Interviewer: What surface does the binder cover?

Designer: A patch of helices and loops on the ATP-binding component of an ABC superfamily cystine transporter, where aromatic and aliphatic side chains lie among charged ones. The binder is a nanobody. Structures and binding outcomes alike are computed here, and none is measured.

Interviewer: Both chains are numbered sequentially, without antibody numbering.

The target is: MSTIEVKNLTKSFNGNTVLHGVDLTVEKGEVVAIIGPSGSGKTTLLRSINLLEEPDGGTIQVGDVTIHGDQPLGRQKAAIRKLRQEVGFVFQNFNLFPHRTVLENIIEGPVVVKGEKRDVVIARARELLAKVGLKGKEDAFPKRLSGGQQQRVAIARALAMQPEVILFDEPTSALDPELVGEVLSTIRALAEENRTMVIVTHEMSFARDVANRAIFMDEGRIVEQGAAKELFANPQHPRTKLFLEKFLGEKLADEPLSYI

The starting nanobody is: QVQLVESGGGLVQAGGSLRLSCAASGRTSEIRSMGWFRQAPGKERDIVAAIDWRDDSTYYADSVKGRFTISRDNAKNTVYLQMNSLKPEDTAVYYCNAMGYLEFGYILFDSWGQGTQVTVSS

Co-folded model of the target and the binder:
């Protein structure tokens, strides 16, 4: 039973094609990692799912809502509004309102966009803050938080909308290395809750260990995909092998050389 | 998607005033707040003031309360920062910021202007 179905998705910028008719299916409860070099189109694909990037062709389906990329988006506004409420998005750069508290950042979507009662949403937000390890931070402003803490607030904000799927766009790339682990641990815990998630990441060990399926993208196309552990252990396509070679080589070099 | 152009910076004597303007263009219907940040040499960019696009509520950093006023002209998609009683410590590049949601929900965006220099001489 699929949560996301992307068919023949195309996108160009100023005549330069970035997505070359991409197909993607994500099943309910599935965790999919998308990996690939810079410029592969992985971020553009991810952002097209919630229409942060507007496709030029193909279709995007989330749940029972379908968006047609070859038709004017202005004629599809009601469908887009419904789709976006079911899709949580965690940005690389956190994107918290700096003049609002942690609590105010988390509750705005449910209260303002979905019209839920404020008391109900505040209770949910407090539970989510405890879940991401930030109990007691409700009244802090973002500038008082580390980047890792800000990203965990952004995760709580996405969860507060009670989405069908959560998209992560390089959630640790803007973090100092010492903060990466706390964010990855939070995402791992969400994966263990059978949540539907799509993760664009350069954290290869994390992608291998957390994802059910991994997708290697290059030059605007899905080149290879499969069960995450199998793809990382035994990539078949030359481009996939080359991309993963640094990761595989470092791991192999650390182990075999000790007996020589 | 949202372009921001600042104006009104310059050199002024301590105790003087300046008025900054920031005009927004492009997909402005999705804006939820606009504000001003500043960055002095060797310091991080820090919030100065913000105004909520829905209810006109305002926020001011403690260092500027009572001296600076943020306001807007909704018809022109423009936000203003009236800076009075300027101090040498206010010297910085001032950046306009807009933040909002695409179709209300999880899709947050922000946009930044190129910045305008404010220099307050002692």
């Amino acid at each position: 039973m699929s949560t996301i179905e992307v068919k023949n998705l195309t996108k160009s910028f100023n005549g330069n094609t970035v997505l070359h008719g991409v197909d993607l299916t994500v099943e309910k409860g599935e965790v999919v990692a998308i990996i690939g070099p810079s410029g592969s189109g992985k971020t553009t694909l991810l952002r097209s799912i919630n229409l942060l990037e507007e496709p030029d062709g193909g279709t995007i389906q989330v749940g029972d809502v379908t968006i047609h990329g070859d038709q004017p988006l202005g004629r599809q506004k009601a469908a887009i509004r419904k789709l976006r409420q079911e899709v949580g998005f965690v940005f690389q750069n956190f994107n918290l309102f700096p003049h609002r508290t942690v609590l105010e950042n988390i509750i705005e979507g449910p209260v303002v966009v979905k019209g839920e009662k404020r008391d109900v949403v505040i209770a949910r937000a407090r539970e989510l803050l405890a879940k991401v390890g930030l109990k007691g931070k409700e009244d802090a402003f973002p500038k008082r938080l580390s980047g890792g803490q800000q990203q965990r607030v952004a995760i709580a904000r996405a969860l507060a909308m009670q989405p069908e799927v959560i998209l992560f766009d390089e959630p640790t790339s803007a973090l100092d290395p010492e903060l990466v682990g706390e964010v990855l641990s939070t995402i791992r815990a969400l994966a263990e809750e059978n949540r539907t998630m799509v993760i664009v990441t350069h954290e290869m060990s994390f992608a291998r260990d957390v994802a059910n399926r991994a997708i290697f993208m290059d030059e605007g196309r899905i080149v290879e995909q499969g069960a995450a552990k199998e793809l990382f252990a035994n990539p078949q396509h030359p481009r996939t092998k080359l991309f993963l070679e640094k990761f595989l080589g470092e791991k192999l070099a650390d182990e075999p050389l000790s007996y020589i | 998607q949202v372009q921001l152009v600042e104006s009104g910076g310059g050199l002024v004597q301590a105790g003087g005033s300046l008025r900054l303007s920031c005009a927004a263009s492009g997909r402005t219907s999705e804006i939820r707040s606009m504000g001003w940040f500043r960055q002095a040499p060797g310091k991080e960019r820090d919030i100065v003031a913000a105004i909520d696009w829905r209810d006109d509520s305002t926020y001011y950093a403690d260092s500027v309360k009572g001296r600076f006023t943020i306001s807007r002209d909704n018809a022109k998609n423009t936000v203003y920062l009236q800076m009075n009683s300027l101090k040498p410590e206010d010297t910085a590049v001032y950046y306009c910021n807009a933040m909002g949601y695409l179709e209300f929900g999880y899709i947050l965006f922000d946009s930044w202007g190129q910045g305008t220099q404010v220099t307050v001489s002692s």

Is D52Y + I107L predicted to lose affinity?

Designer: Yes, a great deal. In the starting binder, D52 in CDR2 forms a salt bridge with target R100, and I107 in CDR3 rests against target N50, L52 and R84. Tyrosine removes the charge, which may matter, but the variant has no reliable pose and neither substitution is isolated.

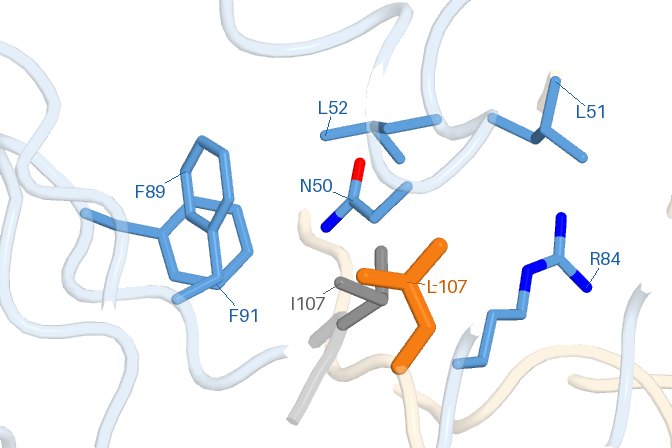
I107L near target N50, L52 and R84, with the old side chain gray, the new one orange and target residues blue. Here and below, any dashes link polar atoms that lie close in one sampled model; a bond that most other predictions lack is treated as absent in the text.

Interviewer: Does Y106L improve or worsen predicted binding?

Designer: It worsens it. The CDR3 tyrosine lies against target R157 and M161, whereas leucine meets R81, R84, Q85 and V113. Binder R27 also loses its salt bridge to target E54. The smaller side chain apparently cannot fill the ring's place.

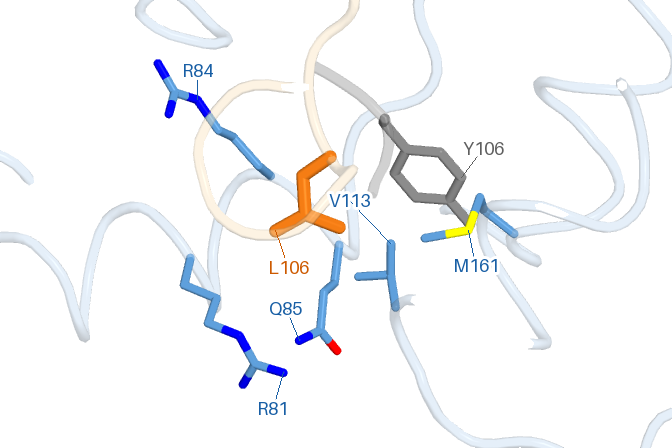
Y106L near target R81, R84, Q85 and M161, with the old binder laid onto the new pose.

Interviewer: With L102Q + L108N, should the binder become less sticky?

Designer: No, it is predicted to be about equally sticky, so the start remains the running best. In CDR3, Q102 gives up target L52 but hydrogen-bonds to R84. N108 gives up target F91 and F97 but hydrogen-bonds to the N95 backbone. New polar contacts may offset the lost nonpolar ones.

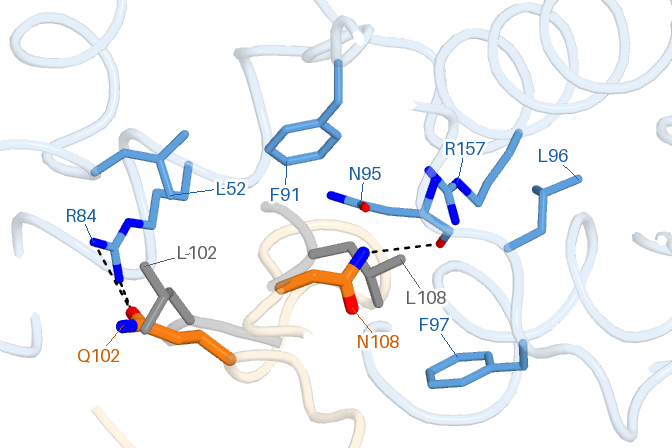
L102Q + L108N near target L52, R84, N95 and F97.

Interviewer: Does R32Y + Y59W + F104G lose affinity in the model?

Designer: No, it gains predicted affinity and becomes the running best. In CDR1, R32 only grazes target E108 and V112, while Y32 packs against F97, R100 and E108 and hydrogen-bonds to the last two. In CDR2, W59 keeps target H99 but loses F141. CDR3 position 104 makes little contact either way. Tyrosine's ring and hydroxyl offer a plausible explanation, though the three substitutions share the credit.

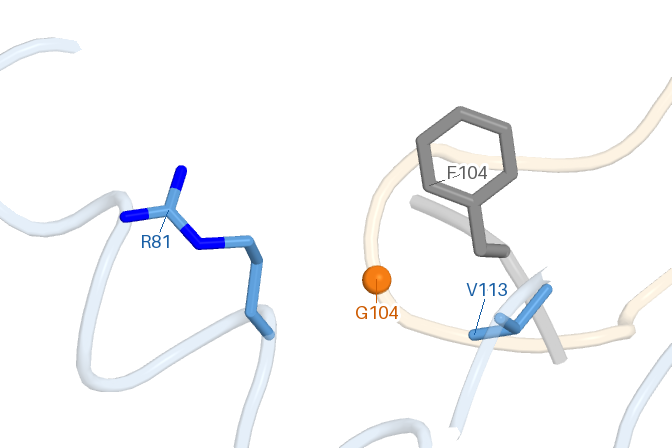
F104G near target R81 and V113.

Interviewer: Is W59Y + L102F expected to help or hurt?

Designer: Neither; it looks neutral and is not kept. Y59 regains target F141, while F102 keeps target R84 but loses L52. The pose shifts, binder E103 gains a salt bridge to target R84, and binder R27 loses its own to target E54. These may roughly cancel.

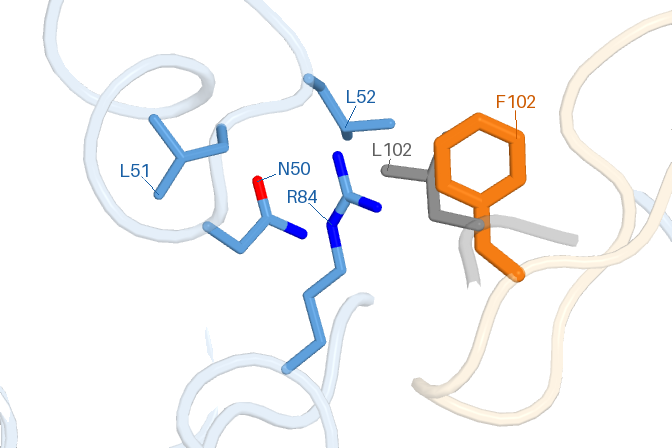
L102F near target L52 and R84.

Interviewer: Does R54L + W59Y + D110T make the binder less sticky?

Designer: Yes, in the prediction. Locally, little changes: CDR2 position 54 still brushes target V112, position 59 still meets H99, and CDR3 position 110 still brushes N95. However, binder Y32 loses its packing on target F97 and both hydrogen bonds, so the cost may be indirect.

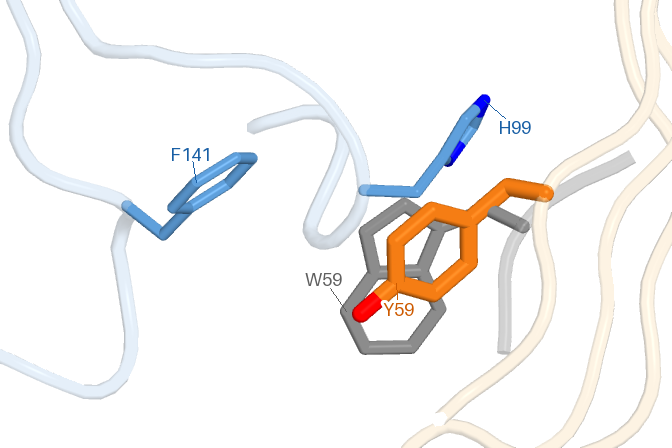
W59Y near target H99 and F141.

Interviewer: Does Y32W + A50T + D110H lose predicted affinity?

Designer: Yes, heavily, and no dependable pose emerges. Tryptophan lacks the hydroxyl that Y32 offers target R100 and E108. Threonine adds bulk where A50, in CDR2, sits against target H99, while D110 has only slight contact with N95. Crowding is plausible, but the cause is unresolved.

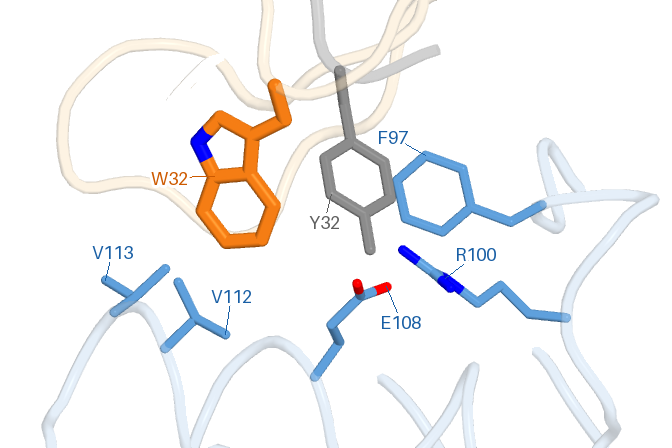
Y32W near target F97, R100 and E108.

Interviewer: Does D52E + I107E + L108M improve or worsen modelled binding?

Designer: It worsens it. E52 keeps the salt bridge to target R100 and adds a hydrogen bond to H99. M108 stays on target N95 and F97, trading R157 for L96. E107 leaves target R84, hydrogen-bonds to N50 and lies against F89 and F91. Placing a charge beside those rings may cost more than the new bonds return.

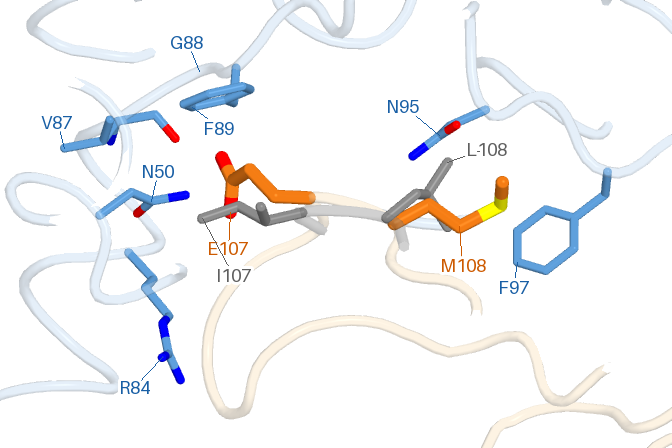
I107E + L108M near target N50, F89, N95 and F97.

Interviewer: Would S33N + M99E + L108Q be less sticky?

Designer: Far less, by prediction, with no trustworthy pose. In the running best, S33 in CDR1 only skims target F97 and H99, but M99 and L108 in CDR3 both pack against target N95 and F97. Making both polar, one of them charged, probably suits this partly hydrophobic loop poorly.

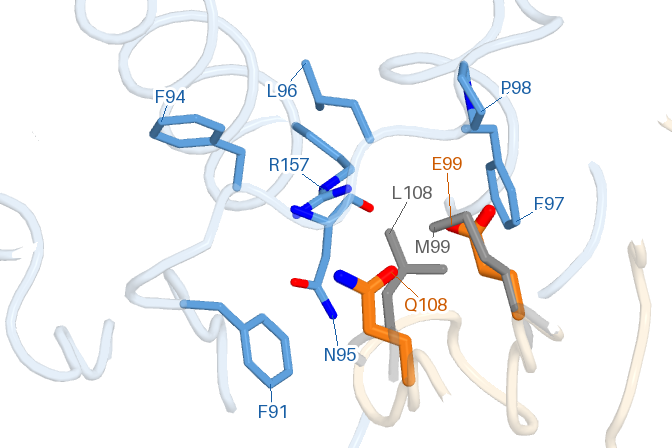
M99E + L108Q near target N95, L96 and F97, with the variant laid onto the earlier design's pose.

Interviewer: Is R27M expected to lose affinity?

Designer: Yes, predicted affinity falls. R27 in CDR1 forms a salt bridge with target E54, and neutral methionine finds no lasting contact. Binder Y32 also loses its hydrogen bond to target R100. As a lone substitution, this supports a role for the charge pair.

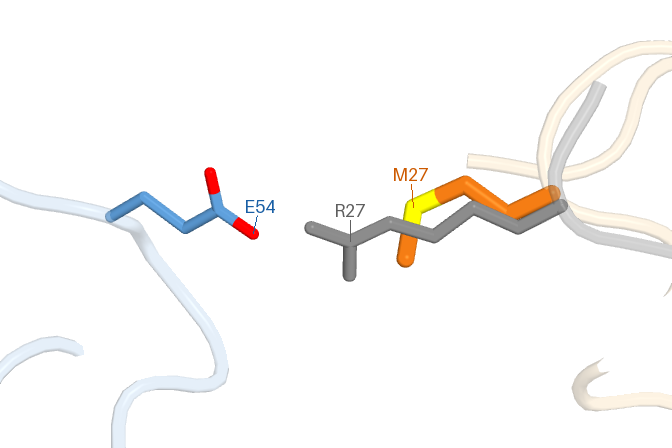
R27M near target E54.

Interviewer: Does G105L + Y106K improve or worsen binding in the prediction?

Designer: It worsens it. In CDR3, L105 turns a glancing contact with target V113 into packing. But Y106 in the running best spans target F97, E108, G109, R157 and M161. Lysine keeps only M161, moving to R84, V87 and Q85, whose backbone it hydrogen-bonds. As with Y106L, losing the ring may be the problem.

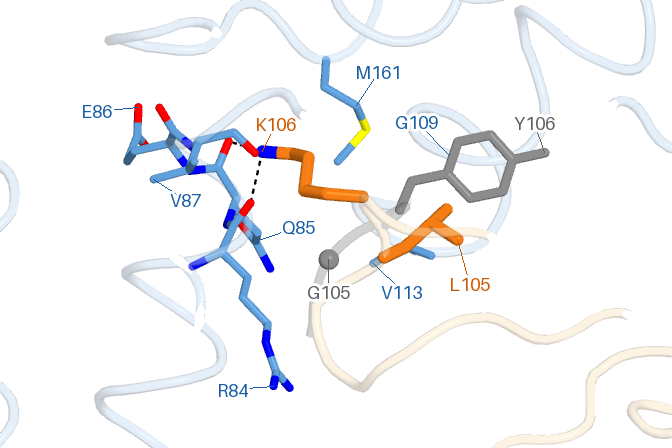
G105L + Y106K near target R84, Q85, V113 and M161.

Interviewer: With R54L + W59Y + G104F, does predicted stickiness drop?

Designer: Yes, sharply, and the pose cannot be trusted. Beforehand, binder W59 packs on target H99, R54 brushes V112, and G104 lies loosely near R81, R84, Q85 and V113. The first two substitutions also occur in a milder loss, so removing glycine's flexibility may add harm. Yet the start accommodates F104, so any penalty would depend on context.

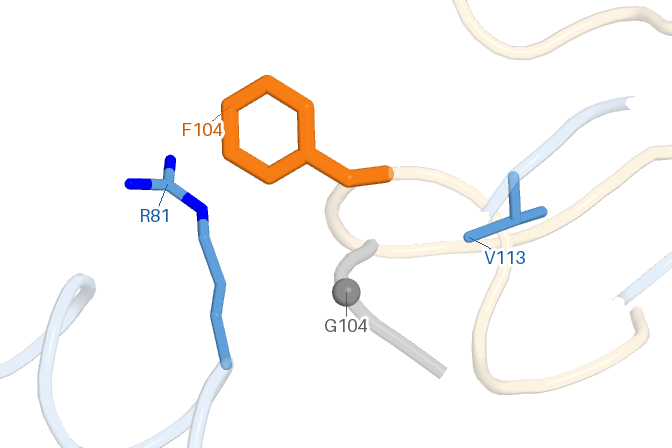
G104F near target R81 and V113.

Interviewer: Does D52N + R54Y + L108D lose affinity?

Designer: Yes, it is predicted to. N52 cannot form the salt bridge and hardly reaches target R100. Y54 has no stable contact, and D108 abandons target N95, F97 and R157. Binder Y106 also moves from target F97, E108 and G109 to N50. Any of these losses could contribute.

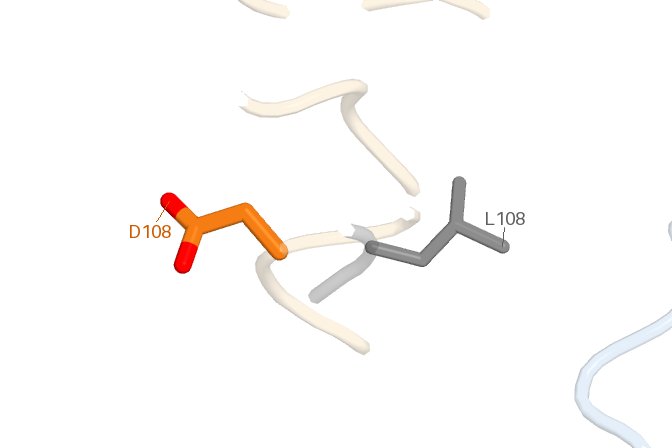
L108D, with the old binder laid onto the new pose and no target residue close enough to draw.

Interviewer: Does L108H raise or lower predicted affinity?

Designer: It raises it, giving a new running best. Leucine lies against target N95, F97 and R157, whereas histidine meets L52 in a shifted pose. Binder Y101 in CDR3 now packs on target F97 and E108 and hydrogen-bonds to the G109 backbone. Some contacts go, including binder Y32's hydrogen bond to target R100. The benefit seems to come from reseating the loop.

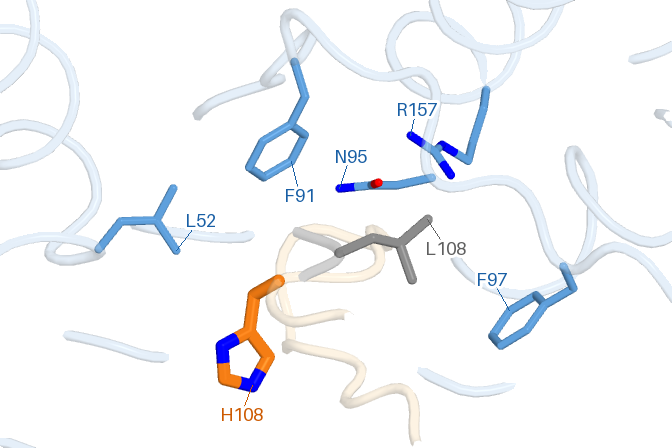
L108H near target L52, N95, F97 and R157.

Interviewer: Does W53F + Y101F leave the binder less sticky?

Designer: No, it is predicted to be stickier and becomes the running best. CDR2 position 53 has no persistent target contact with either ring. F101 keeps target F97 and E108 and packs on G109 instead of hydrogen-bonding to it. The hydroxyl appears dispensable, but the contacts do not clearly explain the gain.

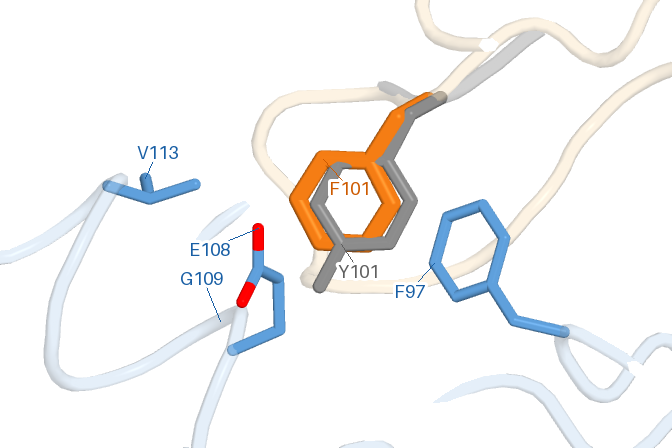
Y101F near target F97, E108 and G109.

Interviewer: Which design is best overall?

Designer: That one, carrying R32Y + W53F + Y59W + Y101F + F104G + L108H. Its modelled interface is confident, and its predicted binding is far better than the start's.

Its sequence is: QVQLVESGGGLVQAGGSLRLSCAASGRTSEIYSMGWFRQAPGKERDIVAAIDFRDDSTWYADSVKGRFTISRDNAKNTVYLQMNSLKPEDTAVYYCNAMGFLEGGYIHFDSWGQGTQVTVSS

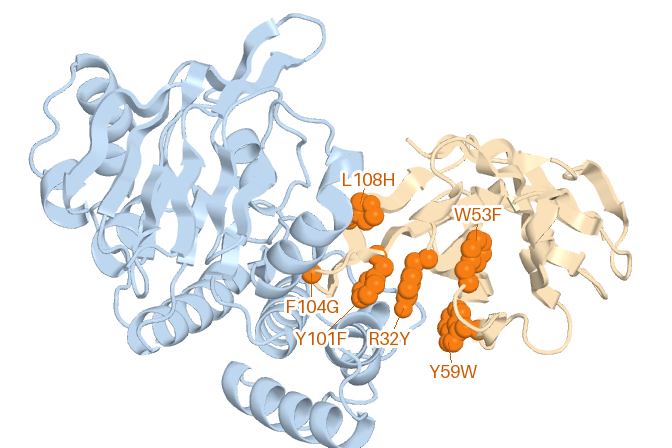
The final complex, with the target pale blue, the binder pale orange and side chains that differ from the start as orange spheres.

Interviewer: What does this target want from a binder?

Designer: The predictions favor hydrophobic cover around target F97, supplied by binder Y32, M99, F101 and I107, with Y32 also hydrogen-bonding to target E108. Binder framework residues F37 and I47 cover target P98, while small A50 and aromatic W59 meet H99. In CDR3, they favor a ring at 106, which ends up on target F89 and F91, and histidine at 108, against target L52.

Complementary charges accompany that packing: binder R27 with target E54, D52 with R100, E103 with R81 and R84, and D46 with K143. Binder positions 59 and 102 seem more tolerant.

The predictions disfavor removing the charge at binder 27 or replacing Y106 with leucine or lysine. Less certainly, since these come only in combinations, they argue against neutralizing D52, enlarging Y32 or G104, and putting acids at binder 99, 107 or 108.